Biochemist: How does a small helical binder cover exposed hydrophobic side chains while also satisfying the charged groups beside them? That is the problem posed by this putative acetyltransferase from Gammaproteobacteria.

Target sequence: MINLEVGTQIHYPILLKVWESSVRATHDFLQEQDIQALRPLLHTYFPDLNITFARLCCDSSIVGFTGVSENRIEMLFVDAAQRGKGVGKRLLRHAIDVQRADELDVNEQNPQAITFYKKHGFETVGRSEVDGQGRPYPLLHMKLRETSQVITYE

Starting binder, 87 residues: MEEEERRRYRRRKARRLARLLSEEYSFEEFFELMLRVQQAFFHSDERRREFRRIVRRFENGEESEEEFMERLVVFIYDILLLLFRPA

Computed backbone of the complex, before any changes:
């Protein structure tokens, strides 16, 4: 059982810990000092995002969050220890259905994330590269598929 | 057209972040932070040359502190995209 709540300034320290946990598990190229160097940027950036976080009912722990700005999902992180419990799906569905977000970026080298977003109606519409650690990090630009013609109602 | 709209969005977001950083940090603290990000993430000759170009413009008096801070944050905004990957 997962509850979604609006994130505000009092939550930012906990959200930073969720981000750190997620990045340590998924960004093998980052050293601890790199993560610490980036924390101040993220902390300062939080107020510019519409933040929703996920709380587990069983122990009240905060285990994931999204950051949405305009129509874009800028952030979606789940505590590495809590993966596979539907937290990411719940956060994504809320961003799509309630916050009306319809665009995001995802690392091309993360096929599981790409599959996850395609399952929920996103499709690739572009590609760019970011230079990090001396090599490119390709990003896929994804947009929620148009549903103006609904064929499946028959 | 969608590429231009995406660029405008990113520039808008980067400028807002630069304003927030200038309210929280001194210029010296801001620049130290930018140096750490550059050292950690910009290893290609092309990105390092661009960083140096931005710094030289400021050192030559071509931009105010505020303009320089905005340009640096716009420059590093792509690094934030690496961190914004979904779970």
């Amino acid at each position: 059982m997962i509850n979604l709540e609006v994130g505000t300034q009092i939550h930012y320290p906990i959200l930073l810990k969720v981000w750190e946990s997620s990045v340590r598990a998924t960004h093998d190229f980052l050293q601890e000092q790199d993560i610490q160097a980036l924390r101040p940027l993220l902390h300062t950036y939080f107020p510019d995002l519409n933040i929703t976080f996920a709380r587990l009912c069983c122990d009240s722990s905060i285990v994931g969050f999204t950051g949405v700005s305009e129509n874009r999902i800028e952030m979606l992180f789940v505590d590495a220890a809590q993966r596979g419990k539907g937290v990411g799906k719940r956060l994504l569905r809320h961003a799509i259905d309630v916050q009306r977000a319809d665009e995001l970026d995802v690392n091309e080298q993360n096929p599981q994330a790409i599959t996850f977003y395609k399952k929920h109606g996103f499709e690739t519409v572009g590609r760019s590269e970011v230079d990090g650690q001396g090599r490119p990090y390709p990003l896929l630009h994804m947009k929620l598929r148009e549903t103006s013609q609904v064929i499946t109602y028959e | 057209m969608e590429e231009e709209e995406r660029r405008r969005y990113r520039r808008r977001k980067a400028r807002r972040l630069a304003r927030l950083l200038s309210e929280e940090y001194s210029f010296e603290e801001f620049f130290e932070l930018m140096l750490r990000v550059q050292q950690a993430f910009f290893h290609s000759d092309e990105r390092r040359r661009e960083f140096r170009r931005i710094v030289r413009r400021f050192e030559n008096g071509e931009e105010s502190e505020e303009e320089f801070m905005e340009r640096l944050v716009v420059f590093i905004y792509d690094i934030l995209l690496l961190l914004f990957r979904p779970a």

Structural biologist: The structures and binding outcomes are all computed, with no measured affinities behind them. Each candidate mutates the reference, the best binder so far.

Biochemist: Take L17I. Leu17, in the binder's first helix, rests on target Thr44 and Tyr45.

Structural biologist: The candidate is predicted to bind more weakly. Ile17 keeps Tyr45 but loses Thr44, perhaps because branching near the backbone shortens its reach.

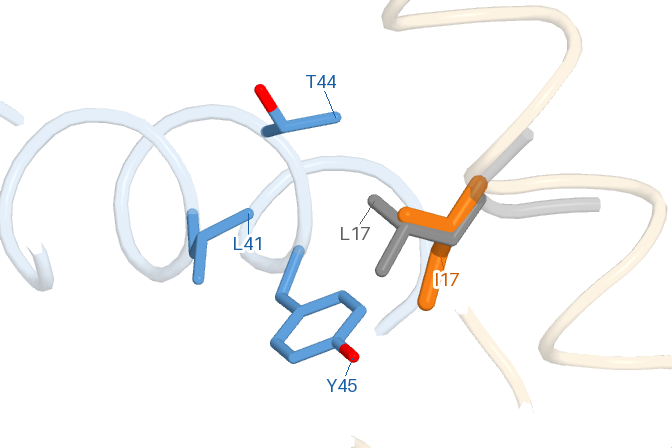
L17I near target Leu41, Thr44 and Tyr45, with the old side chain gray, the new one orange and target residues blue. Here and below, any dashes link polar atoms that lie close in one sampled model; the discussion ignores those that don't recur across predictions.

Biochemist: What about L17I with R85W? The binder's loop residue Arg85 only grazes target His27, Leu76, Phe77 and Asn107.

Structural biologist: The predicted effect is negative. Trp85 lies against target His27, Phe29 and Asn107, but Ile17 again misses Thr44, and the added packing apparently cannot compensate.

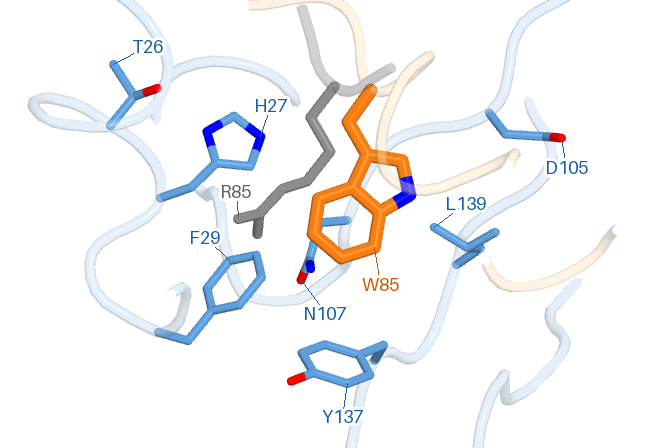
R85W near target His27, Phe29 and Asn107.

Biochemist: And K13R with F42I? Lys13, in the first helix, contacts target Tyr45, Asp48 and Ser69; the binder's loop residue Phe42 brushes target Asp131.

Structural biologist: Predicted binding is essentially unchanged. Arg13 keeps the same partners, including the Asp48 salt bridge, and Ile42 stays peripheral. Either positive side chain seems to serve at 13.

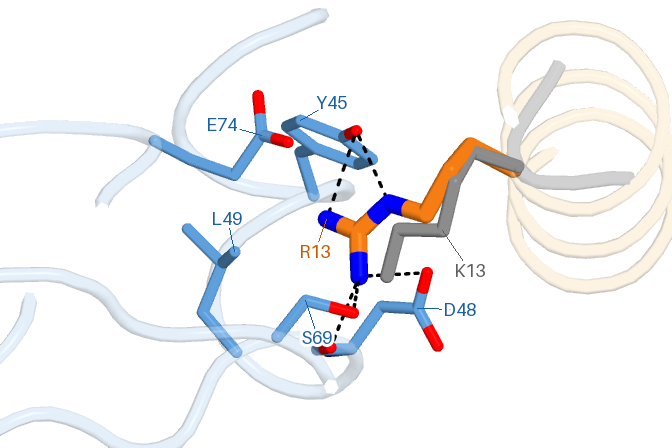
K13R near target Tyr45, Asp48 and Ser69.

Biochemist: Next are R10Y and Q38K. Binder Arg10 forms a salt bridge with target Asp105, while Gln38, in the second helix, has no stable partner.

Structural biologist: This pair is predicted to bind more tightly and becomes the reference. Tyr10 hydrogen-bonds to Asp105, Lys38 stays unengaged, and binder Lys13 gains a salt bridge to target Glu74. Removing a positive charge near target Arg72 may help, though neither mutation is isolated.

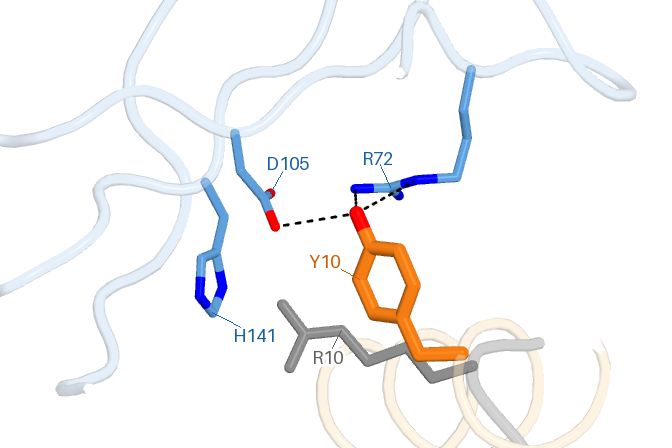
R10Y near target Arg72, Asp105 and His141.

Biochemist: Y77F removes a hydroxyl from the binder's fourth helix, one that hydrogen-bonds to target Tyr45.

Structural biologist: The predicted effect is positive, so Phe77 is carried forward. It packs against Tyr45, suggesting that ring contact suits this spot better than a polar group that is costly to strip of water.

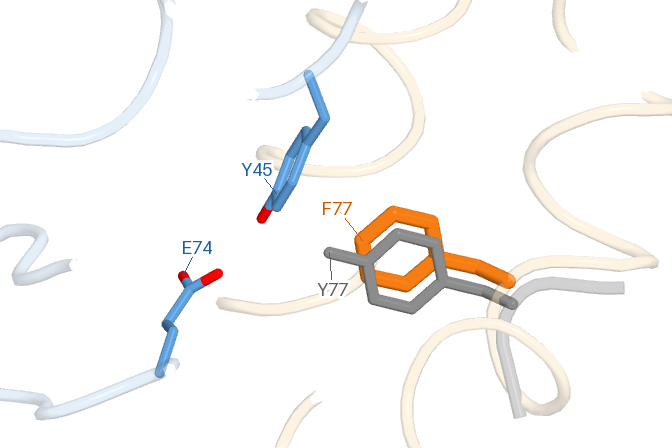
Y77F near target Tyr45 and Glu74.

Biochemist: How about Y9W with L17A? Binder Tyr9 lies across target Glu70, Arg72 and Glu74, hydrogen-bonding to Glu74 and the Ser69 backbone. Leu17 covers Thr44 and Tyr45.

Structural biologist: The predicted effect is strongly negative, and no reliable binding arrangement emerges. Losing both the tyrosine hydroxyl and the leucine's bulk could explain it, but their shares are unknown.

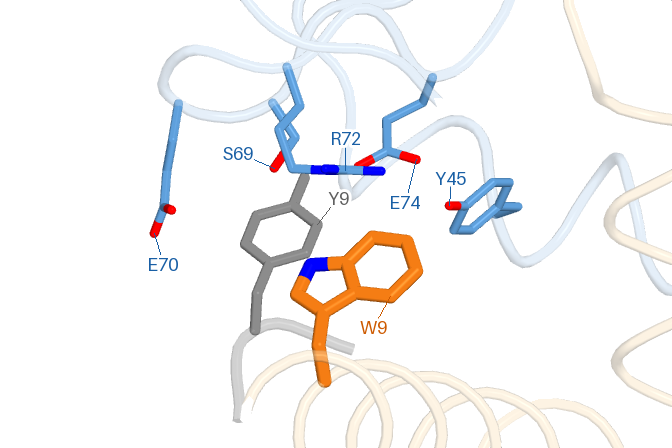
Y9W near target Ser69, Glu70, Arg72 and Glu74.

Biochemist: Consider E24L with F41T. Binder Glu24 hydrogen-bonds to target Thr44; Phe41, in the second helix, contacts target Leu30, Asp34, Leu38 and Gln133.

Structural biologist: Together they are predicted to bind more weakly. Leu24 trades the hydrogen bond for packing, and Thr41 merely skims target Gly132 and Gln133. Uncovering the target's leucines is a plausible cost.

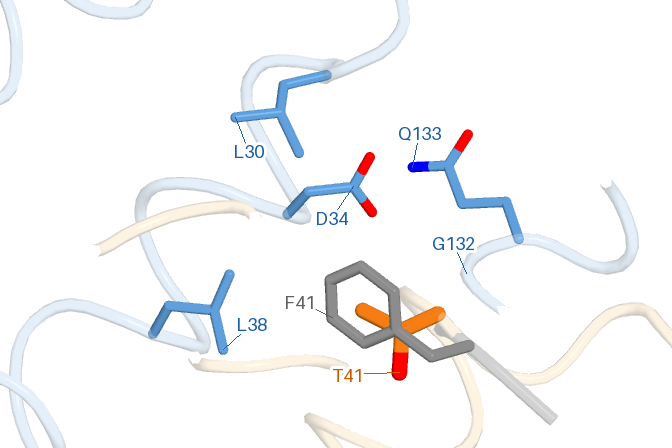
F41T near target Leu30, Asp34, Leu38, Gly132 and Gln133.

Biochemist: And M34V with L80E? Binder Met34 lightly touches target Leu41, and Leu80, in the fourth helix, packs against it.

Structural biologist: This candidate is predicted to bind far more weakly, and the binder shifts. Val34 has no lasting contact, while Glu80 lies by target Leu139 and hydrogen-bonds to the Gly132 backbone. A carboxylate probably suits the hydrophobic Leu41 patch poorly, although Val34 may contribute.

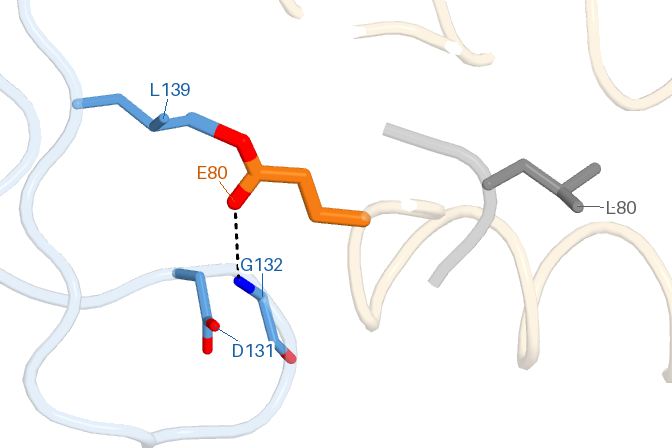
L80E near target Asp131, Gly132 and Leu139, with the old binder superimposed on the new pose.

Biochemist: What of R6W with A40R? Binder Arg6 pairs with target Asp105 and contacts His141, but sits near the like-charged Arg72. Binder Ala40 hardly reaches target Asp34, Ala37 and Gln133.

Structural biologist: The predicted effect is about neutral, so the reference stays. Trp6 hydrogen-bonds to Asp105 and His141 and packs on target Ser128 and Leu139; Arg40 forms a salt bridge with Asp34. These gains may only offset the lost charge pair at 6.

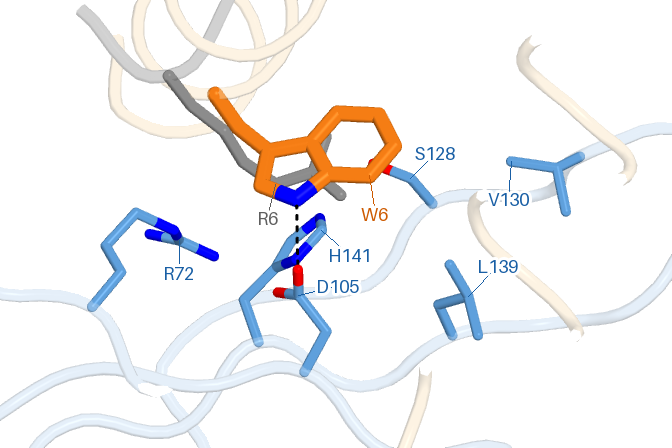
R6W near target Arg72, Asp105, Ser128, Leu139 and His141.

Biochemist: Then L17K with L83I. Leu17 sits on Thr44 and Tyr45, and Leu83, in the fourth helix, on target Trp19 and Leu38.

Structural biologist: Here the predicted effect is sharply negative, with a shifted pose. Lys17 retains only Tyr45, and Ile83 makes just glancing contacts. Both hydrophobic patches probably lose their fit, and again a replacement at 17 lacks the Thr44 contact.

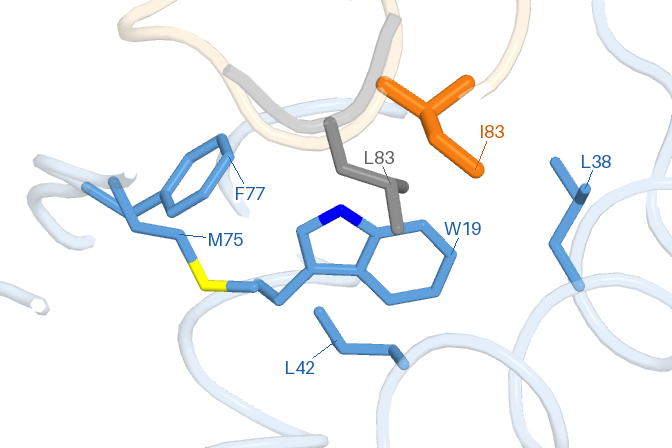
L83I near target Trp19, Leu38 and Phe77.

Biochemist: How do R12V and D78S fare? Binder Arg12 forms a salt bridge with target Glu70, and binder Asp78 leans on target Val130.

Structural biologist: They are predicted to bind more weakly. Ser78 still touches Val130, whereas Val12 has no regular partner. The missing salt bridge is the likelier cause, though it is not tested alone.

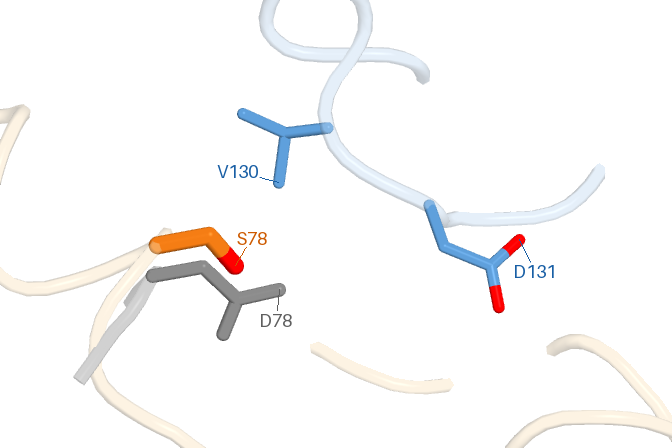
D78S near target Val130 and Asp131.

Biochemist: L21F puts a ring in the first helix, where Leu21 meets target Leu41 and Thr44.

Structural biologist: The predicted effect is large and negative. Phe21 keeps both partners, so local contacts do not explain it. Binder Tyr10 loses its contacts with target Arg72, hinting that the extra bulk disturbs how the helix sits.

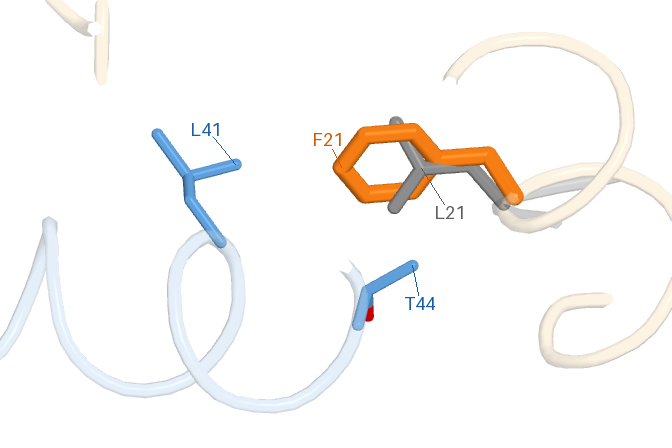
L21F near target Leu41 and Thr44.

Biochemist: What about F41I alone? Phe41 spans target Leu30, Asp34, Leu38 and Gln133.

Structural biologist: It is predicted to bind more weakly. Ile41 makes no consistent target contact. As with threonine, a shorter, branched side chain seems unable to reach this surface, even when hydrophobic.

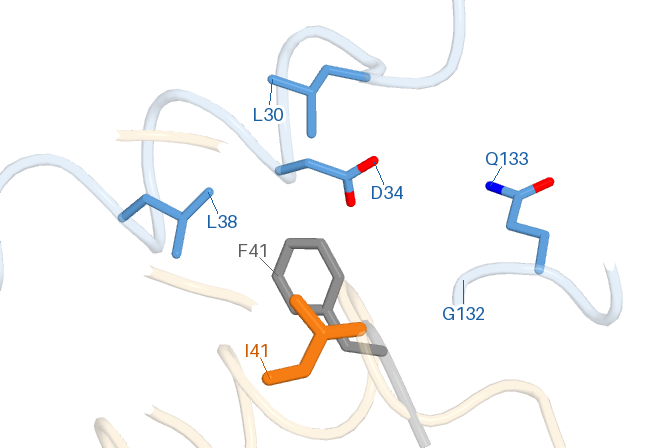
F41I near target Leu30, Asp34, Leu38 and Gln133.

Biochemist: Now L82E with L83Y, in the fourth helix. Leu82 rests on target Val130 and Tyr137, and Leu83 on Trp19 and Leu38.

Structural biologist: The pair is predicted to bind more tightly and becomes the reference. Glu82 has only faint contacts. Tyr83 packs against target His27, Leu30 and Leu38, with a backbone hydrogen bond to Trp19. The ring may fill space that isoleucine cannot reach, but Glu82 could share the credit.

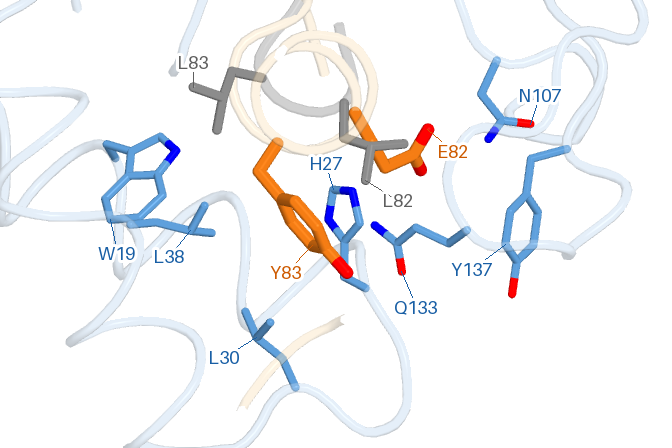
L83Y and L82E near target Trp19, His27, Leu30, Leu38, Asn107 and Tyr137.

Biochemist: And R6Q with A40Y? Arg6 engages target Asp105 and His141, while Ala40 now packs against target Asp34.

Structural biologist: This candidate is predicted to bind much more weakly. Gln6 hydrogen-bonds to both partners but has neither arginine's salt bridge nor tryptophan's broad packing, which may matter. Tyr40 contacts target Gln33 and Asp34, and its bulk could also be responsible.

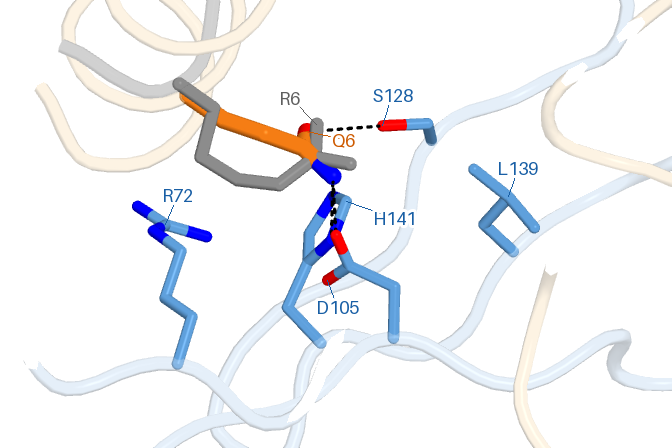
R6Q near target Arg72, Asp105 and His141.

Biochemist: Which design is best overall?

Structural biologist: The one carrying R10Y, Q38K, Y77F, L82E and L83Y. It is predicted to bind far more tightly than the start, with a confidently modelled interface.

Final sequence: MEEEERRRYYRRKARRLARLLSEEYSFEEFFELMLRVKQAFFHSDERRREFRRIVRRFENGEESEEEFMERLVVFIFDILLEYFRPA

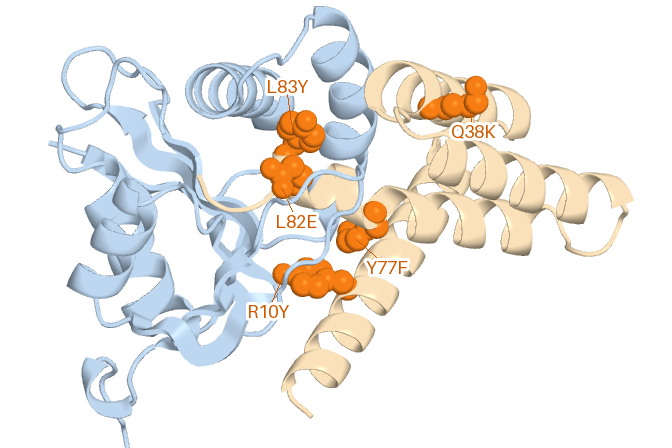
The final complex, with the target pale blue, the binder pale orange and side chains that differ from the start as orange spheres.

Biochemist: So what does this target want from a binder?

Structural biologist: The predictions favor closely fitted hydrophobic side chains over target Leu41, Thr44 and Tyr45: leucine at binder positions 17, 21 and 80, and phenylalanine at 77. Target Leu30 and Leu38 appear to suit aromatic rings, supplied by binder Phe41 and Tyr83.

Along the polar strands, the favored binder has Tyr9 and Tyr10 against target Arg72, and positive side chains at 6, 12 and 13 facing target Asp105, Glu70 and Asp48, respectively. Tryptophan may be tolerated at 6.

Single mutations argue against isoleucine at 17 or 41 and phenylalanine at 21. Paired mutations warn, less certainly, against charge at 17 or 80, isoleucine at 83, glutamine at 6, and giving up Tyr9 or Arg12.